Side-chain replacements in a minibinder against a bacterial response regulatory domain

The target is a bacterial response regulatory domain-containing protein.

Target sequence: MRRKKVLLVDDSHTVLMLHQMMMVERGYETLIARDGLEALARVEVEAPDLVVLDIHMPHLDGLQTCRALRERESTRHTPIILCSTRMEPASVQAGFDSGCTDYLTKPFAGSELAALLNRYLGSERGTRGD

Starting binder sequence: MTLYEYFKKREKAVKEKLEALIEKEGKEEKYSVEAEAIPYSDDGVGFGFELIDNLKDGEVVAVAVVILNEKNKGELVKAIDKFAEVIIKVN

Here is the predicted structure of the unmutated complex.
């Protein structure tokens, strides 16, 4: 049985560990990156099935990282979930304009994140074509 | 007050308690601690601890997290005590 691989991108070790616990308990393999540059490097080597990406990071923020991921053939179609404390329609729209698949506003329950992961990974990677 | 707000307000006191231990151990030049409350589930909060090596450009050398809810709020004290053991044992 091959577990789906989720890349978690956040500059907080605590957030990363907590999200890893959430995802491993649900049968996912997890990878971590602590900023956007590390995330870009990891996707070239690790080929994750989905990326959970915090917007507010130093150096290369999550919007910039998301755009960069969409410009790369290897991750052009990979589901990307952006996470942010910003809930204003303009901020959410900027997330989708960067190419994200979905957007979670903080604070969120782990059950909300898990539901999104199941949605994008639980149906053989959304190959229905709708 | 939400459970998240409750634990968020305790971050500073937890950090101060663990840093007081670091100072008692004579390790304050090398190590510092961060403490953070993070939403986990509808009624649960993750509370995390990081031990940071200041002499290695802020490298995090230990991490621990506890999952807390209304029924087990007291588990934070146990988690602090376990992390204190980590602080005592590092060189």
């Amino acid at each position: 049985m091959r577990r789906k691989k989720v890349l978690l991108v956040d500059d907080s070790h605590t957030v990363l560990m907590l999200h890893q616990m959430m995802m491993v308990e649900r049968g996912y393999e997890t990878l971590i990156a602590r900023d956007g540059l590390e995330a870009l490097a990891r996707v070239e080597v690790e080929a994750p099935d989905l990326v959970v990406l915090d917007i507010h990071m130093p150096h290369l923020d999550g919007l910039q990282t998301c755009r960069a991921l969409r410009e790369r053939e290897s991750t052009r179609h990979t589901p990307i979930i952006l996470c942010s404390t910003r809930m204003e329609p303009a901020s959410v729209q900027a997330g989708f304009d960067s190419g994200c698949t979905d957007y979670l506003t903080k604070p969120f329950a782990g059950s909300e994140l898990a539901a999104l992961l199941n949605r994008y990974l639980g149906s053989e990677r959304g190959t229905r074509g709708d | 007050m939400t459970l998240y707000e409750y634990f968020k307000k305790r971050e500073k006191a937890v950090k101060e308690k663990l840093e007081a231990l670091i100072e008692k151990e004579g390790k304050e030049e090398k190590y510092s601690v961060e403490a953070e409350a993070i939403p986990y589930s509808d009624d649960g909060v993750g509370f995390g601890f990081e031990l940071i090596d200041n002499l290695k450009d802020g490298e995090v050398v230990a991490v621990a997290v506890v999952i807390l809810n209304e029924k087990n709020k007291g588990e934070l004290v146990k988690a602090i005590d376990k992390f204190a053991e980590v602080i005592i044992k590092v060189n």

All structures and effects described here are computed predictions, with no experimental confirmation.

If E36M/Y40S is introduced into the starting binder, our first template, predicted binding is about unchanged. On strand 1, Met36 rests against target Thr14, which Glu36 only grazed. Ser40 gives up the tyrosine's packing on target Leu18 and Met22 and its hydrogen bonds to Glu25 and Gly110, and binder Glu50 loses its bonds to the target backbone. New bonds from binder Ser41 and Asp42 to the backbone of target Ala109 and Gly110 may compensate.

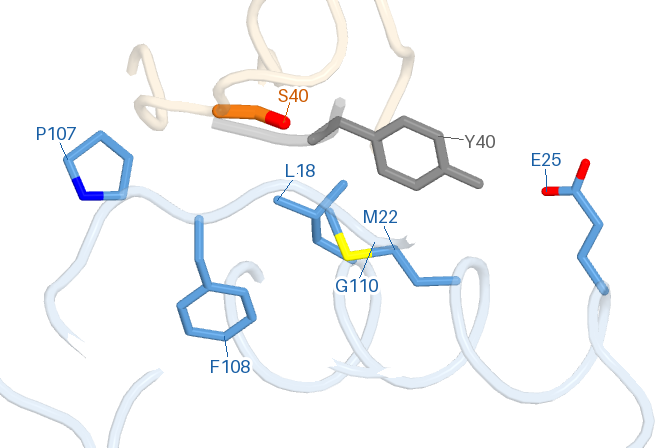
Y40S, with the old side chain gray, the new one orange, and target residues including Leu18, Met22 and Glu25 blue. Dashes in these pictures mark polar contacts in a single prediction; the description keeps to bonds found in a majority of the models.

Under E50Q, predicted affinity goes down. Glu50, on strand 2, hydrogen-bonds to the backbone of target His13 and Thr14, whereas the glutamine variant cannot be placed reliably. Backbone NH groups at the start of a helix suit a carboxylate, so a neutral amide is probably a poorer partner.

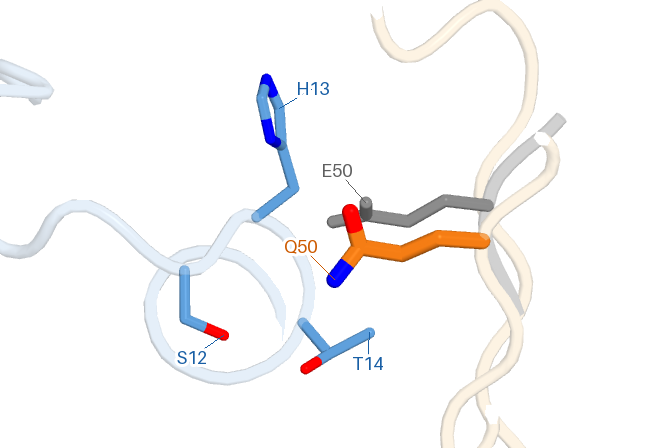
E50Q beside target Ser12, His13 and Thr14.

Modelled binding strength for the I38M/Y40W variant seems level with the template. Met38 covers target Thr14, Val15 and Leu18 as isoleucine did. Trp40 keeps target Leu18, Met22 and the backbone bond to Gly110, adding Met21 but losing the bond to Glu25. This looks like an even trade, and the template stays.

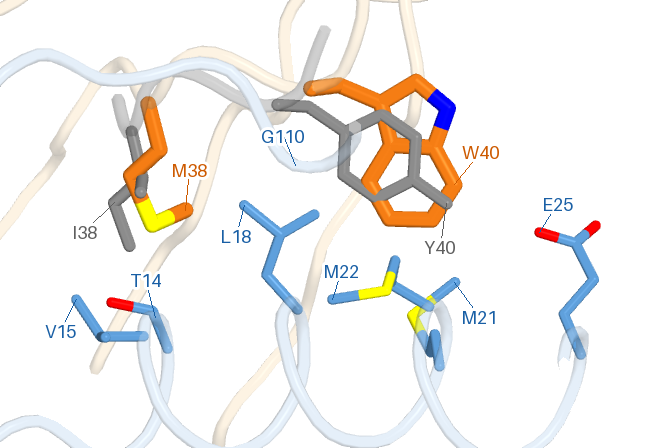
I38M/Y40W with target Val15, Leu18, Met21 and Met22.

The binder is altered by V63L, and its predicted grip tightens greatly. On strand 3, leucine lies against target His13 and Met17, the same partners valine had. Its longer reach presumably fills the space against them more snugly. This variant becomes the template.

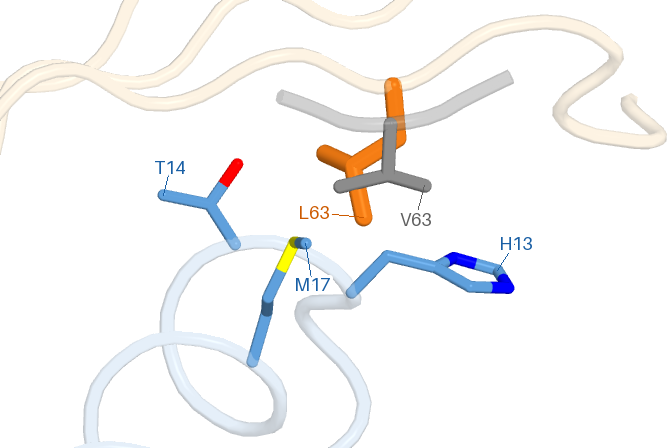
V63L beside target His13, Thr14 and Met17.

A check of P39E/V65Y/A84E shows computed affinity sharply down, with no dependable binding geometry. In the template, Pro39 sits against target Pro107 and Phe108, Val65 meets target Met17 and Leu18, and Ala84 on helix 2 has no steady partner. Either charge or extra bulk at these nonpolar contacts could be responsible.

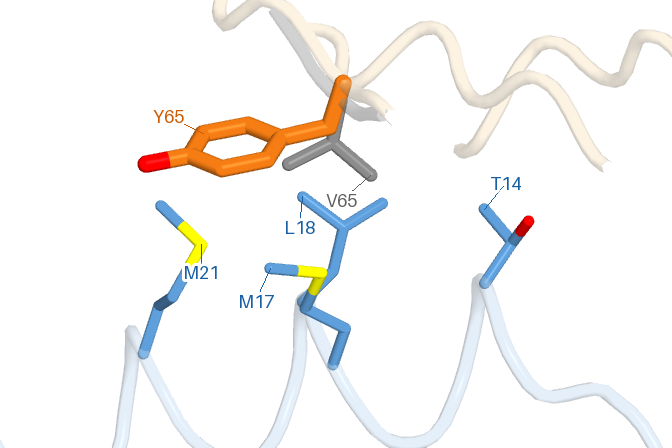
V65Y laid onto the template's pose, near target Met17, Leu18 and Met21.

If D42E is introduced, binding is predicted to suffer. This binder loop residue hydrogen-bonds to target Ser111 with either side chain, but binder Glu50 loses its bond to the target His13 backbone. The extra methylene may shift how the binder sits.

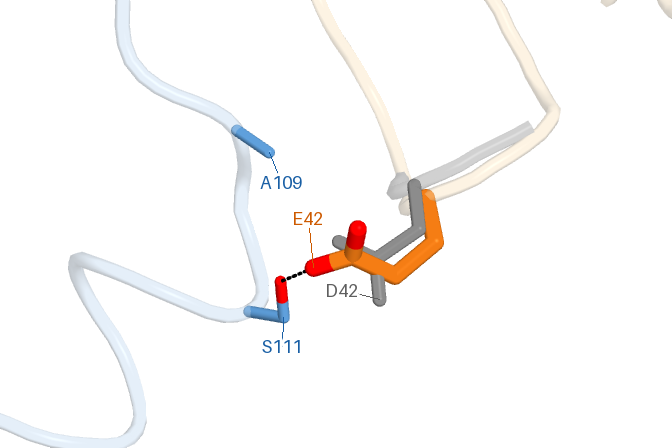
D42E beside target Ala109 and Ser111.

Under A84K, expected affinity holds steady. Neither alanine nor lysine at this helix 2 position makes lasting contact with the target, which probably explains the indifference. The template keeps alanine.

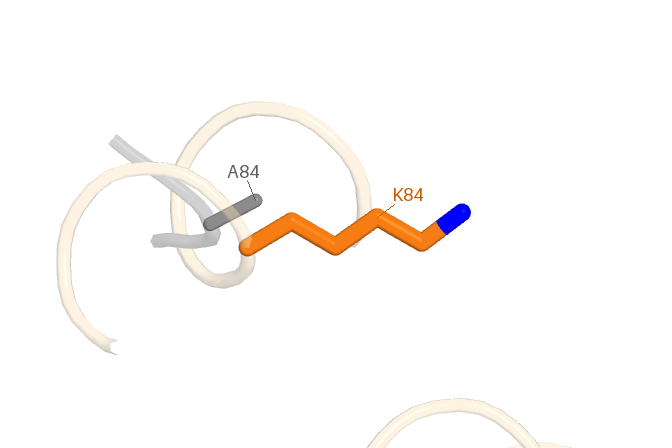
A84K, with no target residue near enough to draw.

Predicted binding strength for the E34K/S41D/D42E variant is higher than for the template. On strand 1, Lys34 now brushes target Ser12, while Asp41, like the serine, only skims target Ala109 and Gly110. At binder position 42, the hydrogen bond to target Ser111 fades to a glancing contact. None of this explains the gain, though D42E alone was unfavorable, which points to its companions or the combination. All three enter the template.

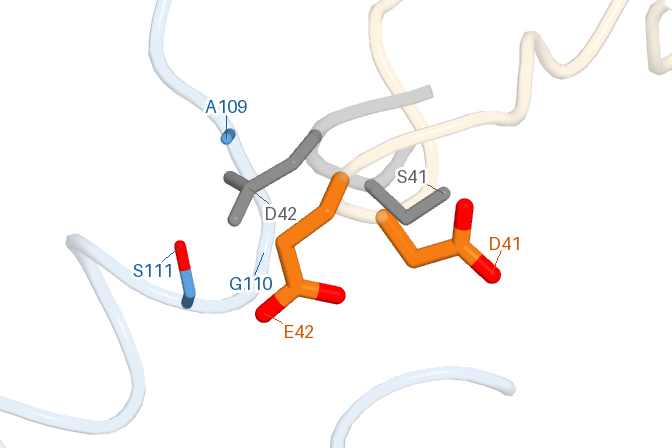
S41D/D42E alongside target Ala109, Gly110 and Ser111.

The binder is altered by Y4F/Y40Q/G48T. Its modelled grip loosens greatly, and its placement becomes uncertain. In the template, Tyr4 on helix 1 meets target Pro107, Tyr40 spans target Leu18, Met21, Met22 and Glu25, and Gly48 on strand 2 lies just within reach of target Thr14. Since serine was tolerated at binder position 40, crowding by Thr48 is a reasonable suspect, but this step does not isolate it.

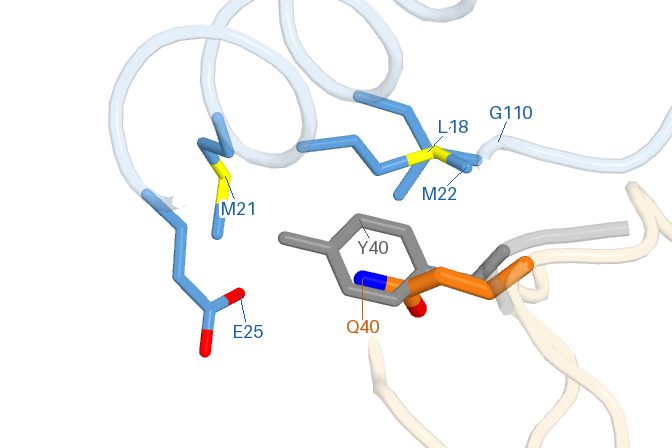
Y40Q with target Leu18, Met21, Met22 and Glu25.

Checking V60R gives a steep fall in predicted affinity. On strand 3, arginine keeps valine's packing against target His13 and adds a hydrogen bond to it, while binder Asp41 pairs with target Arg26 but nears the like-charged Glu25. These contacts hardly account for so large a loss; the cost of partly burying a charge might.

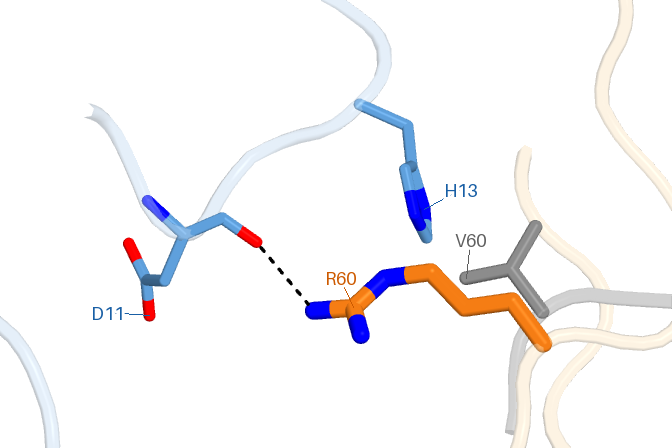
V60R near target Asp11 and His13.

If P39E/V60T/L63R is introduced, the predicted verdict is severe impairment, and no convincing complex forms. The template's Pro39 lies on target Pro107 and Phe108, its Val60 on His13, and its Leu63 on His13 and Met17. All three become polar or charged, which probably spoils hydrophobic packing, though their shares cannot be separated.

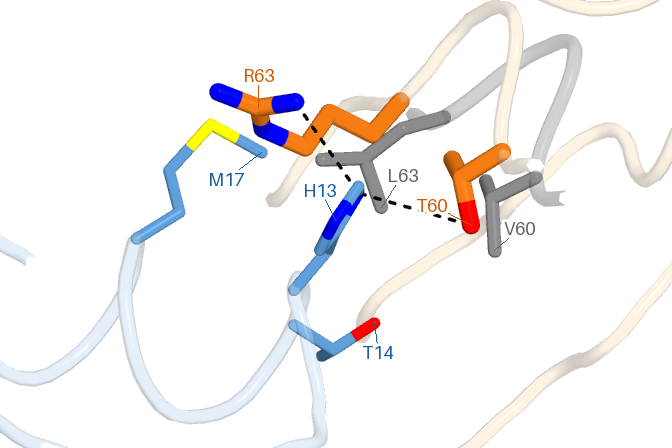
V60T/L63R with target His13, Thr14 and Met17.

Under E36M/L63F, computed affinity goes down. Met36 trades the glutamate's hydrogen bond to target Ser12 for packing on Thr14, and Phe63 touches target His13 and Met17 as leucine did. The rigid ring may fit less well, or the lost bond may matter, although E36M appeared earlier in a neutral pair.

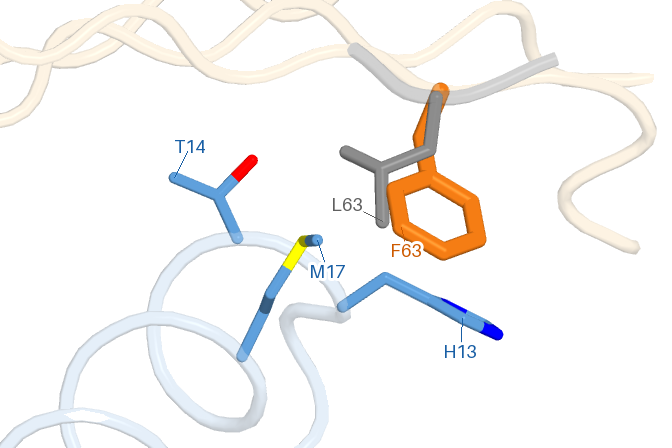
L63F beside target His13, Thr14 and Met17.

Modelled binding strength for the D41H/E50Y variant is far lower than for the template, with no trustworthy docking. Binder Asp41 only skims target Ala109 and Gly110, but binder Glu50 bonds to the backbone of target His13 and Thr14 and to the Thr14 side chain. A bulky tyrosine is unlikely to reproduce that arrangement, and the E50Q result makes it the likelier cause.

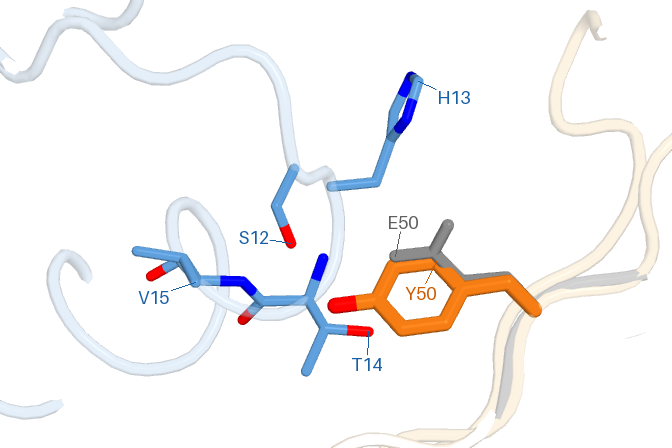
E50Y laid onto the template's pose, near target Ser12, His13, Thr14 and Val15.

The binder is altered by E36Q/P39F, and its predicted hold weakens greatly. Gln36 keeps the hydrogen bond to target Ser12 and also bonds to Thr14, while Phe39 extends proline's contacts with target Pro107 and Phe108 to Ala109. However, binder Tyr40 leaves target Met21, and binder Glu50 loses its bond to the target Thr14 side chain. The larger ring may push the binder out of position.

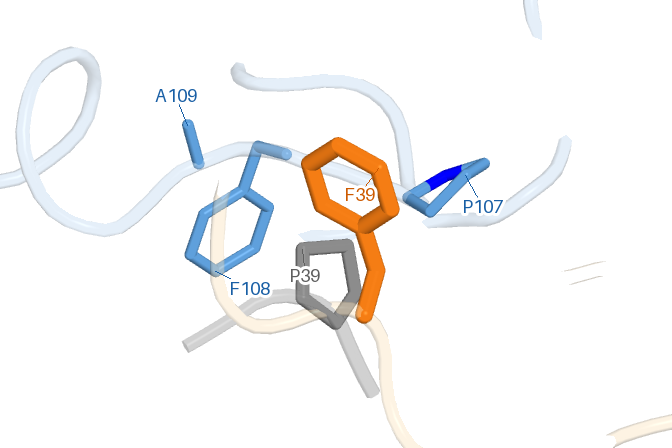
P39F against target Pro107, Phe108 and Ala109.

The check on F49P puts computed affinity far down, with no settled position on the target. Binder Phe49 scarcely reaches target Thr14, so lost contact is an unlikely cause. Proline lacks a backbone NH and probably distorts strand 2 right beside the binder's Glu50.

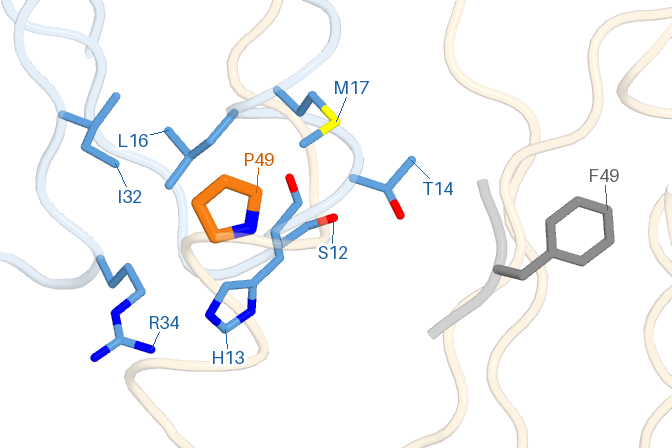
F49P laid onto the template's pose, with target residues including His13, Thr14 and Met17.

If Y40M is introduced, predicted binding stays about the same. Methionine retains packing on target Leu18 and Met22 but drops Met21 and Glu25. Binder Asp41 gains a salt bridge to target Arg26 and contacts with Gly110 and Ser111, which may offset the loss. The template keeps tyrosine.

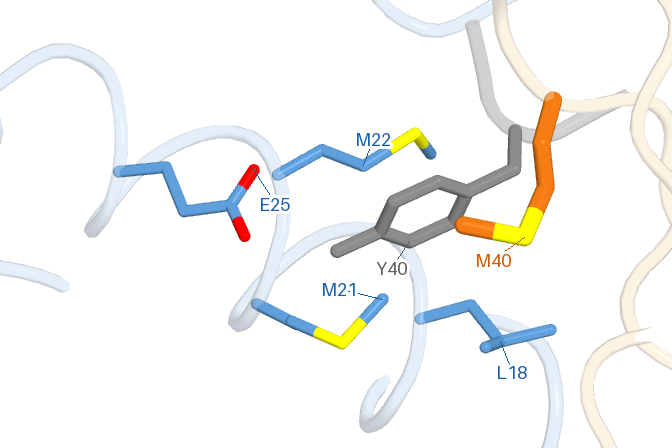
Y40M with target Leu18, Met21, Met22 and Glu25.

Under R10K/I38V, predicted affinity goes up. Position 10 on binder helix 1 has no steady target contact either way. The smaller Val38 keeps target Leu18 and releases Val15. Binder Glu36 now also rests on target Thr14, and binder Asp41 forms a salt bridge with target Arg26, despite the nearby Glu25. Trimming the side chain may let strand 1 settle better, although neither replacement is tested alone. Both are carried forward.

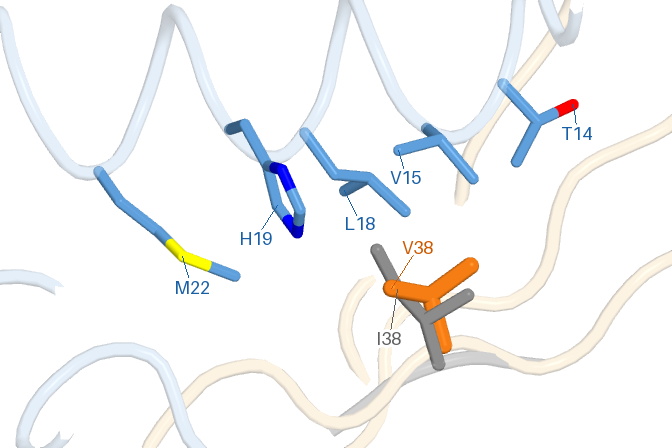
I38V with target residues including Thr14, Val15 and Leu18.

Computed binding strength for the L55E variant is lower than for the template. Neither side chain at this binder loop position steadily touches the target, and the only new contact is a backbone hydrogen bond from binder Asp41 to target Gly110. The contacts leave the decline unexplained, and leucine stays.

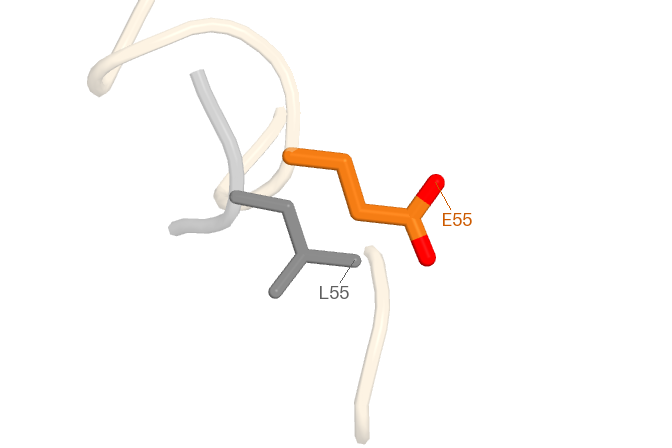
L55E, with no target residue near enough to draw.

The best design overall carries R10K/E34K/I38V/S41D/D42E/V63L. Its interface is confidently modelled, and it is predicted to bind far better than the starting binder.

Final sequence: MTLYEYFKKKEKAVKEKLEALIEKEGKEEKYSVKAEAVPYDEDGVGFGFELIDNLKDGEVVALAVVILNEKNKGELVKAIDKFAEVIIKVN

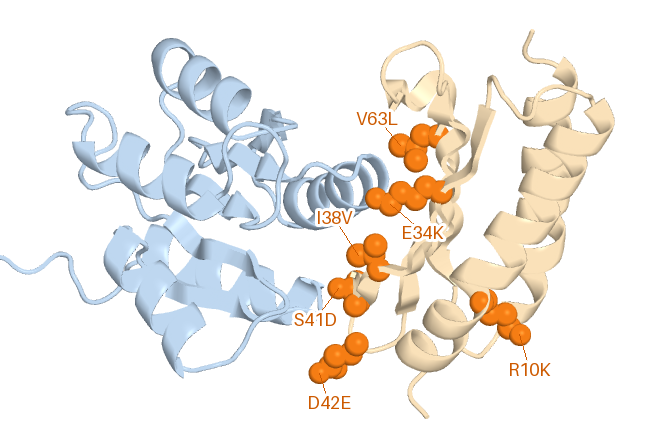
The whole final complex, with the target pale blue, the binder pale orange, and side chains that differ from the start as orange spheres.

Against this target, the predictions favor a sheet that lays modest aliphatic side chains along the helix beginning at target His13. Binder Val60, Leu63, Val65 and Ile67 cover target His13, Met17, Leu18 and Met21, and leucine at 63 is the only improvement traced to a single replacement. They also favor glutamate at binder position 50, facing the backbone of target His13 and Thr14, and keeping the compact Pro39 against target Pro107 and Phe108, though that proline is only ever replaced alongside other residues.

Elsewhere on strand 1, the favored design sets Glu36 against target Ser12, a small hydrophobic Val38 against target Leu18, and Asp41 against target Arg26. Binder position 40 is permissive, with tyrosine, tryptophan and methionine all covering target Leu18 and Met22. The predictions argue against arginine at binder position 60, loss of the carboxylate at 50, proline at 49 and glutamate at 55, and, less directly, against charge or aromatic bulk at 39 and 63 and a large ring at 65.